Side-chain requirements for a minibinder against a bacterial protein phosphatase

A shallow protein surface poses a chemical problem: a binder must cover its nonpolar patches while replacing the hydrogen bonds that its polar groups would otherwise make with water. The site examined here, on a serine/threonine protein phosphatase from Actinomycetota, combined an extended loop with neighbouring helices and mixed both kinds of chemistry. The structures and outcomes described below all came from computer models and were never checked by experiment.

Target sequence, possibly one domain of the protein: MPKPAHYAVGDGLLAGAYPGTPEAVVALERDDVTVLVDLTHPSDPLPGYGQWLHGARRVAHPIPDMGTPTAGHVMRILDDIDEARANGGTAYVHCLGGVGRTGTVVGCWLMRHGLDRDDPIARIAELRAGIAGGRPSPETPGQVALVRGWKRNW

Starting binder, 90 residues: GPDARAYVYETEDGDYVLVQLIENEDDELVVFPNSKLLTEEEAEEYLEFYPEDYTLATADDFDDDILDAIEELVESGEYNEAVKKIPLKR

Predicted complex (target, then binder):
Amino acid sequence: MPKPAHYAVGDGLLAGAYPGTPEAVVALERDDVTVLVDLTHPSDPLPGYGQWLHGARRVAHPIPDMGTPTAGHVMRILDDIDEARANGGTAYVHCLGGVGRTGTVVGCWLMRHGLDRDDPIARIAELRAGIAGGRPSPETPGQVALVRGWKRNW
Amino acid sequence: GPDARAYVYETEDGDYVLVQLIENEDDELVVFPNSKLLTEEEAEEYLEFYPEDYTLATADDFDDDILDAIEELVESGEYNEAVKKIPLKR
């Protein structure tokens, strides 16, 4: 029953924390998640969750913790998200906490689709308002710079 | 495509660091190191596994103001906590 801390980003996209239990994975599948976009890196000391999936699939896009992905890597991540949406499914993008790396991808996705409301950082904070212990998302100035520099349709 | 540039930068001391340069909406180039100092083996892994994303670079590949920003941030040791902004030359 307990889902990871998460939020709806837009039509067909959820974002949040690592789904670290079988129950978390089941709950995401019940919310129509068809693709889990996993941003954790091998240096993150986390168990896998692939064995708990029944219908959804995992797509790995490792980003080092506290790191800023390259623009090319983000474009590939956003394409995978939008492919899931085009197929009628829902993507769930996550890292460990759902804050830094996840916020970077979410911010760039909002910029791609014109959903940033002229301030993607403020928009992310608004979308995350229901999550207890609110932290800045993304976490680092480099991550913020990538989001703010992202262009429509990239 | 995107205007961001990413490098495996080889320092004069033979260490390596990831560096990104990102154009922002204010006609500035945002410069930051994107890792701690890396060994040659660690740097080679980035070039091997992410060849579409990273280019190997040295000091000769950057204008002086960009190089100064990279070196100042690397020397400070404050990876992921600070950036420098440099007006774009158009």

In the starting model, the binder's Ala6, Phe32, Asn34, Asp53 and Tyr54 gathered around Thr68 and Thr70 in the target's loop. Binder residues Glu52 and Asp53 formed salt bridges with target Arg76, while the binder's N-terminus reached target Trp154. Each round compared one mutation with the current lead, initially this design.

Round 1. Mutation of binder Glu81 to Asp was predicted to impair binding and was discarded. Both versions of this loop residue only grazed target Pro141. Elsewhere, binder Asn80 lost its hydrogen bond to the backbone of target Met66, and binder Pro2 gained contact with target Trp150. The shorter acid may have shifted its loop, although its own contacts offered no explanation.

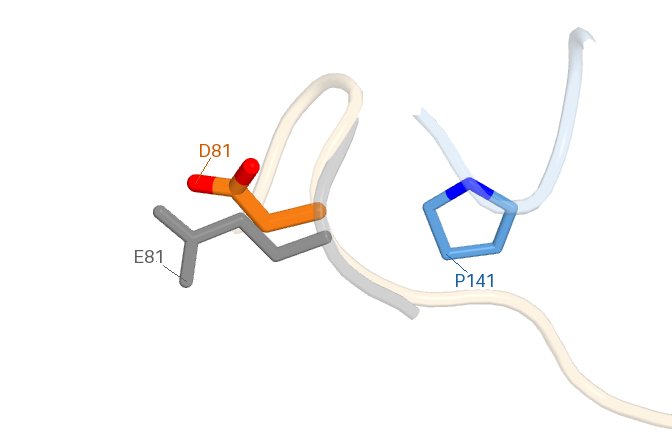
Binder Glu81 to Asp beside target Pro141, with the old side chain in gray, the new one in orange and the target in blue, as in all close-ups. These views use one predicted model apiece and draw its polar contacts as dashes; the text follows the consensus of the predictions, so the two can differ.

Round 2. Changing binder Ala6 to Leu was predicted to impair binding severely, so alanine stayed. From the first strand, its methyl group had rested against target Thr70; with leucine, the binder could not be placed reliably. The space beside the threonine was probably too tight for a bulky, branched side chain.

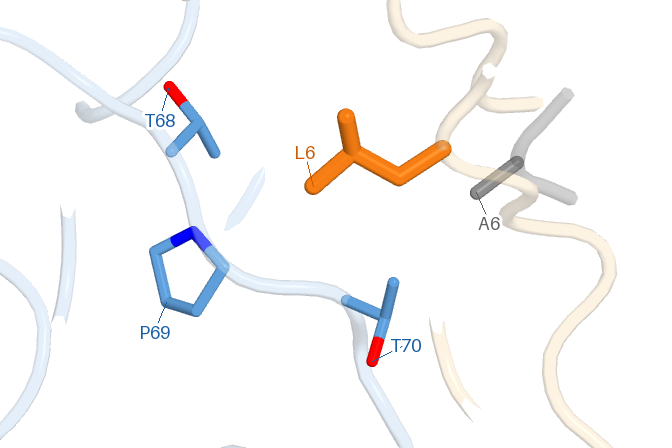
Binder Ala6 to Leu, shown with target Thr68, Pro69 and Thr70.

Round 3. Binder Phe32 to Val was predicted to improve binding, and the variant became the current lead. Valine, in the third strand, touched target Thr68 and Gly142 just as phenylalanine had. A compact residue well suited to strands may have fitted this space more comfortably than an aromatic ring. Binder Asn80 again lost its hydrogen bond to target Met66, so that bond was not needed for a favourable prediction.

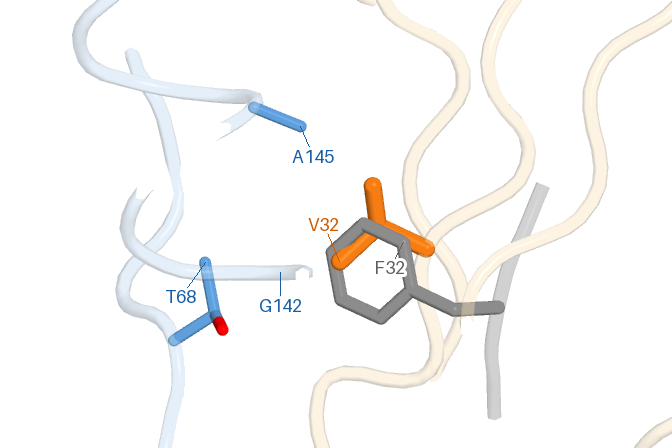
Binder Phe32 to Val, shown with target Thr68, Gly142 and Ala145.

Round 4. Replacing binder Gln20 with His was predicted to impair binding greatly, and the mutation was dropped. In the current lead, this second-strand glutamine lay against target Thr70 and hydrogen-bonded to the backbone of Pro69 and Ala71. Histidine touched Thr68 and Thr70 but formed neither bond, and binder Val32 lost contact with Thr68. The rigid ring apparently could not reproduce the reach and geometry of a flexible amide that both donates and accepts hydrogen bonds.

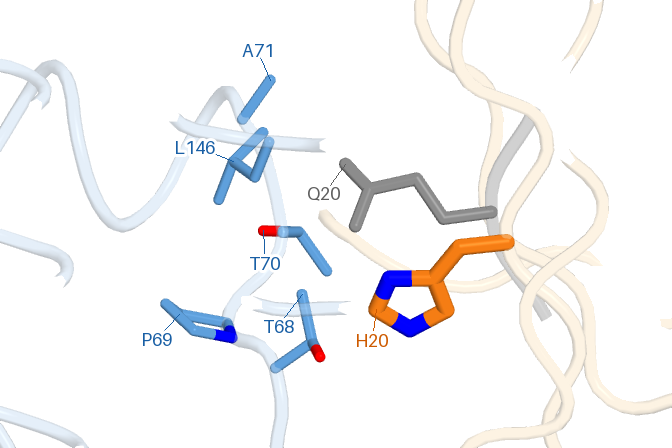
Binder Gln20 to His, shown with target Thr68, Pro69, Thr70, Ala71 and Leu146.

Round 5. Shortening binder Glu52 to Asp left predicted binding essentially unchanged and was not carried forward. Despite its salt bridge in the starting model, this loop glutamate only brushed target Arg76 in the current lead, and aspartate made no consistent contact. There was probably little interaction to lose.

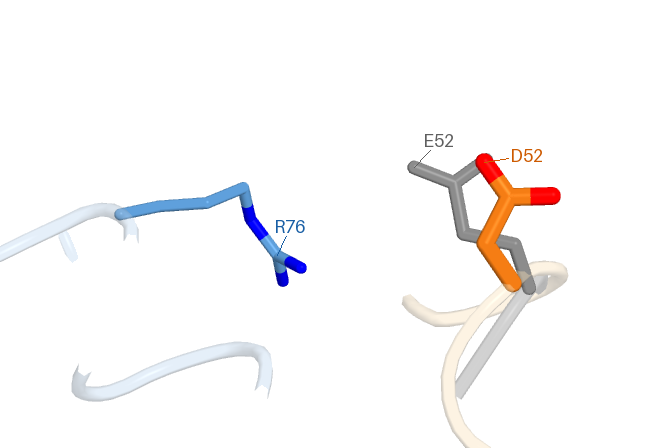
Binder Glu52 to Asp, shown with target Arg76.

Round 6. With binder Asn80 mutated to Tyr, binding was predicted to improve, giving a new lead. The loop asparagine had by then been only marginally in touch with target Met66, Thr140 and Pro141, whereas tyrosine settled against Met66 and Gly67. Its broad ring plausibly covered the methionine and the exposed glycine backbone better than a small amide could.

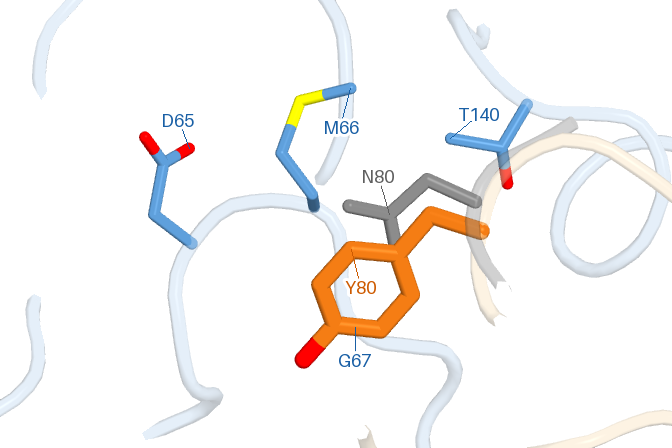
Binder Asn80 to Tyr, shown with target Asp65, Met66, Gly67 and Thr140.

Round 7. Binder Pro2 to Glu made no appreciable difference to predicted binding, and proline was retained. Near the flexible N-terminus, proline had lain against target Ala71, Met75 and Trp154, a largely nonpolar patch that glutamate did not engage. However, binder Asp3 and Ala4 now met target Lys151 and Trp154, respectively, and the backbone of binder Glu23 hydrogen-bonded to Lys151, while binder Ile22 left target Ala145. The new contacts may have offset the losses.

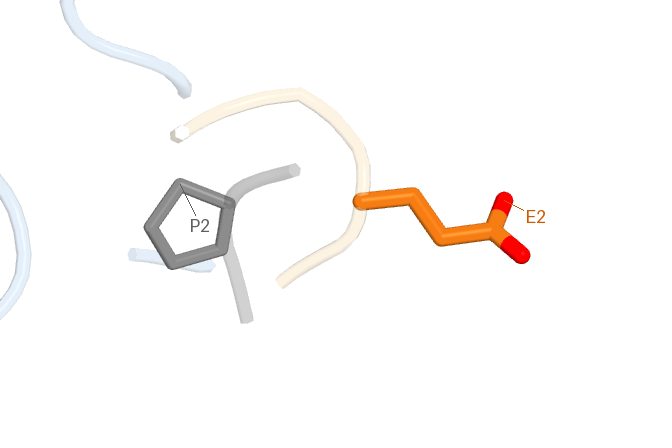
Binder Pro2 to Glu, with the old binder laid onto the new pose and no target residue near enough to draw.

Round 8. Converting binder Asn34 to Asp was predicted to impair binding and was rejected. Aspartate still touched target Thr68 but lacked the loop asparagine's hydrogen bond to that residue's backbone, as would be expected if the amide had been donating to a carbonyl. Binder Tyr80 also lost contact with target Gly67. New contacts from binder Tyr46 and Tyr50 to target Pro64, and from binder Phe49 to target Pro42, did not compensate.

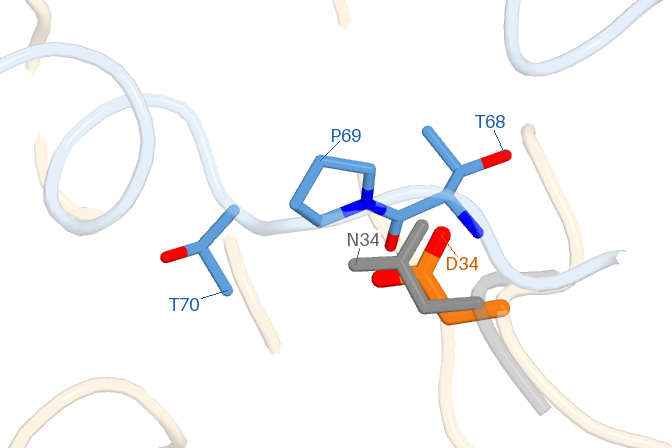
Binder Asn34 to Asp, shown with target Thr68, Pro69 and Thr70.

Round 9. For binder Asp53 to Asn, the prediction was a large impairment of binding, and the current lead stood. This loop aspartate had touched and hydrogen-bonded to target Thr70 while forming a salt bridge with Arg76. The asparagine variant yielded no trustworthy model of the complex. Because the two side chains are nearly identical in size, loss of the negative charge was the likeliest cause.

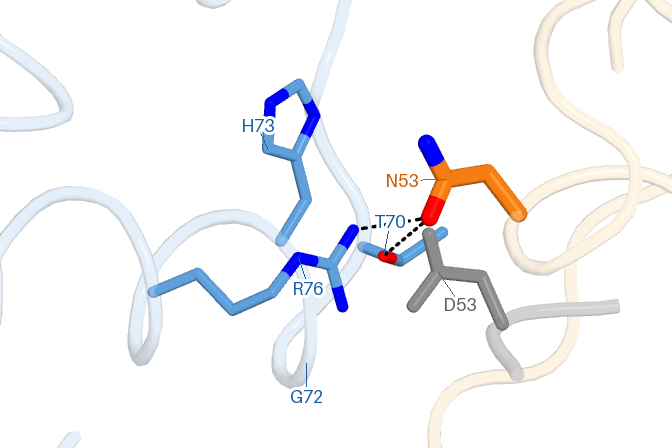
Binder Asp53 to Asn, shown with target Thr70, Gly72, His73 and Arg76.

Round 10. Exchanging binder Tyr54 for Glu was predicted to impair binding sharply, so it was not adopted. The loop tyrosine had leaned on target Thr70, and with glutamate the binder's position became uncertain. Removing the ring probably uncovered the threonine and put an unpartnered charge next to binder Asp53, though it may also have disturbed the binder's own packing.

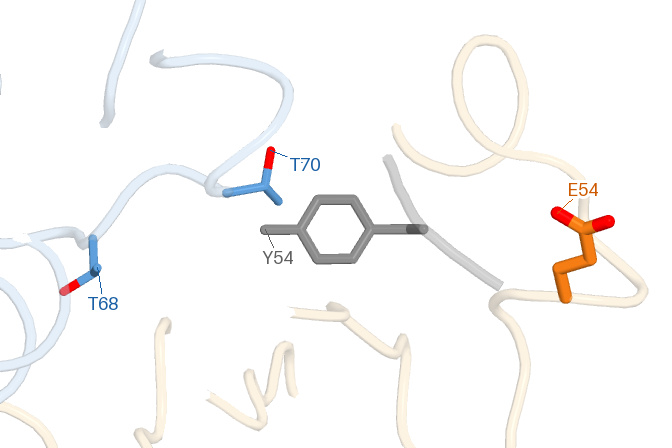
Binder Tyr54 to Glu, with the variant laid onto the earlier design's pose and target Thr68 and Thr70 drawn.

Round 11. Binder Leu18 to Pro was predicted to improve binding and was taken into the lead. Neither residue, in the second strand, made lasting contact with the target. Elsewhere, binder Ala6 regained contact with target Thr70, binder Ile22 exchanged target Ala145 for Gly149, and the backbone of binder Glu23 hydrogen-bonded to target Lys151, while binder Tyr80 lost target Gly67. The effect seemed indirect, perhaps a small reshaping of the sheet, but the contacts did not establish a cause.

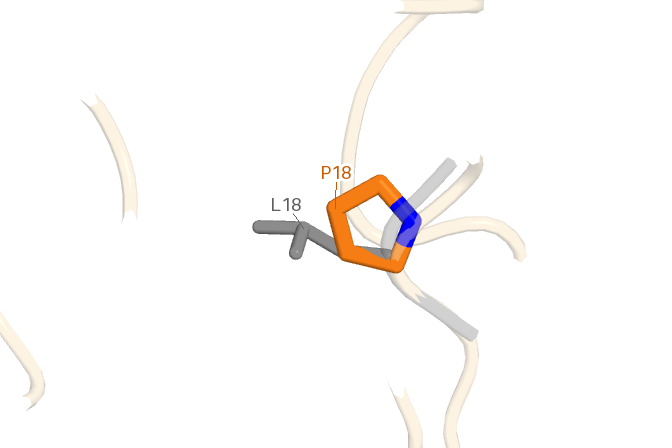
Binder Leu18 to Pro, with no target residue near enough to draw.

Round 12. When binder Ala82 was changed to Ile, predicted binding stayed about level, and the lead kept alanine. Both residues merely skimmed target Pro141 from their loop, suggesting that the extra hydrocarbon found nothing more to cover.

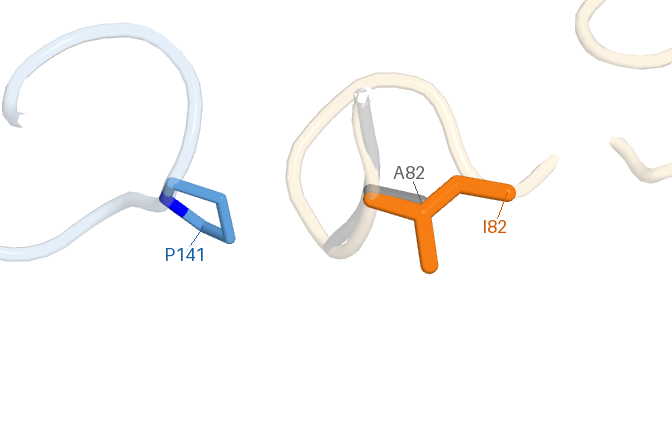
Binder Ala82 to Ile, shown with target Pro141.

Round 13. Mutating binder Asn34 to Lys was predicted to impair binding drastically and was set aside. In the current lead, asparagine sat against target Thr68 and hydrogen-bonded to its backbone through both side chain and main chain. With lysine, no dependable binding arrangement emerged. Lysine can donate hydrogen bonds but is long and charged; together with the aspartate result, this suggested a need for a short, neutral donor.

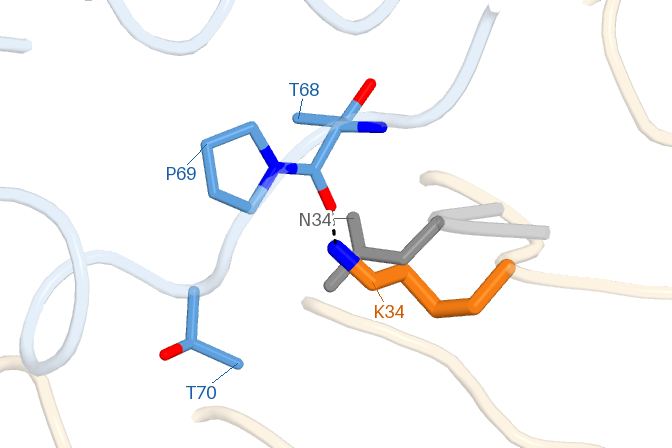
Binder Asn34 to Lys, shown with target Thr68, Pro69 and Thr70.

Round 14. Binder Ala4 to Leu was neutral for predicted binding and was not kept. Alanine, in the N-terminal loop, had contacted target Trp154, whereas leucine only glanced off target Gly72. Binder Ala6 also slipped away from target Thr70. These small contacts therefore appeared dispensable, which supported crowding as the explanation for round 2.

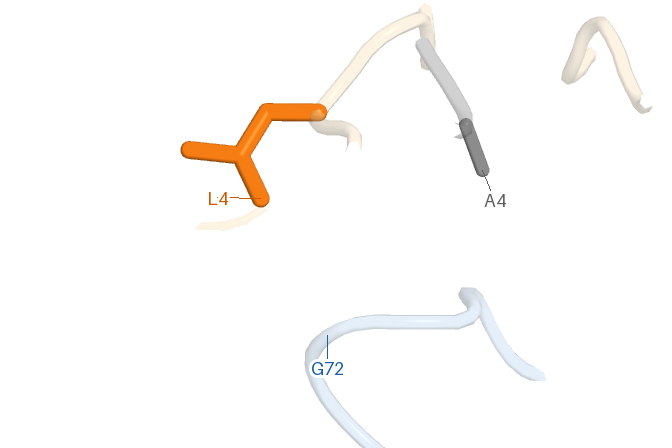
Binder Ala4 to Leu, with the old binder laid onto the new pose and target Gly72 drawn.

Round 15. Substitution of binder Pro2 with Leu had little effect on predicted binding, leaving the lead unchanged. Proline had touched target Met75 and Trp154, and leucine kept only Met75. Since glutamate had also been tolerated, this position seemed to depend little on side-chain chemistry.

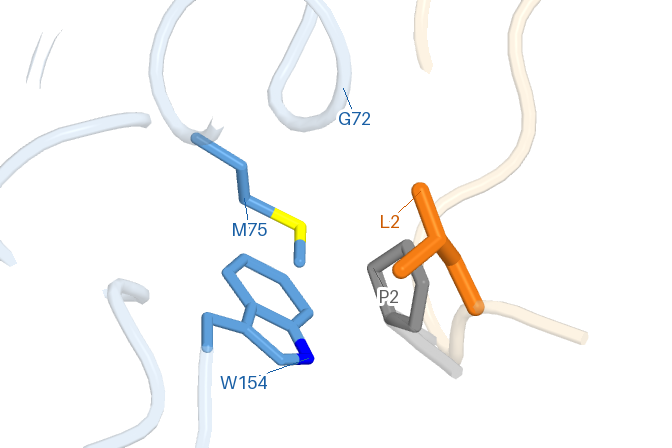
Binder Pro2 to Leu, shown with target Gly72, Met75 and Trp154.

The best design carried Phe32 to Val, Asn80 to Tyr and Leu18 to Pro. It was predicted to bind far better than the starting design, and its interface was modelled with confidence.

Final binder: GPDARAYVYETEDGDYVPVQLIENEDDELVVVPNSKLLTEEEAEEYLEFYPEDYTLATADDFDDDILDAIEELVESGEYYEAVKKIPLKR

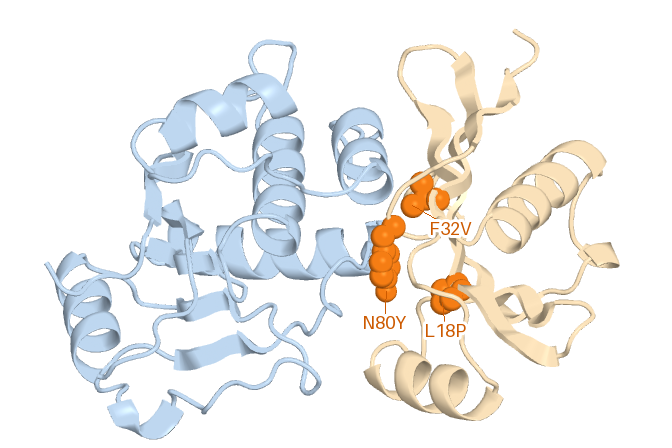
The whole final complex, with the target in pale blue, the binder in pale orange and side chains that differ from the start as orange spheres.

Overall, the predictions favoured a close polar fit around the target segment from Thr68 to Ala71 and the nearby Arg76. On the binder, this meant amides at Gln20 and Asn34 to bond with the target backbone, a carboxylate at Asp53 for target Arg76, and a small Ala6 and aromatic Tyr54 beside target Thr70. They also preferred compact Val32 against target Thr68 and Gly142, the Tyr80 ring against target Met66, and Pro18 away from the interface. Binder Tyr46, Phe49 and Tyr50 added aromatic contacts around target Pro42, Pro62, Pro64 and His73, but were never varied.

Binder positions 2, 4, 52 and 82 tolerated the substitutions tried without predicted gain. The changes the models disfavoured were added bulk at position 6, histidine at 20, either charge at 34, loss of charge at 53, an acid in place of the ring at 54 and, for less clear reasons, a shorter acid at 81.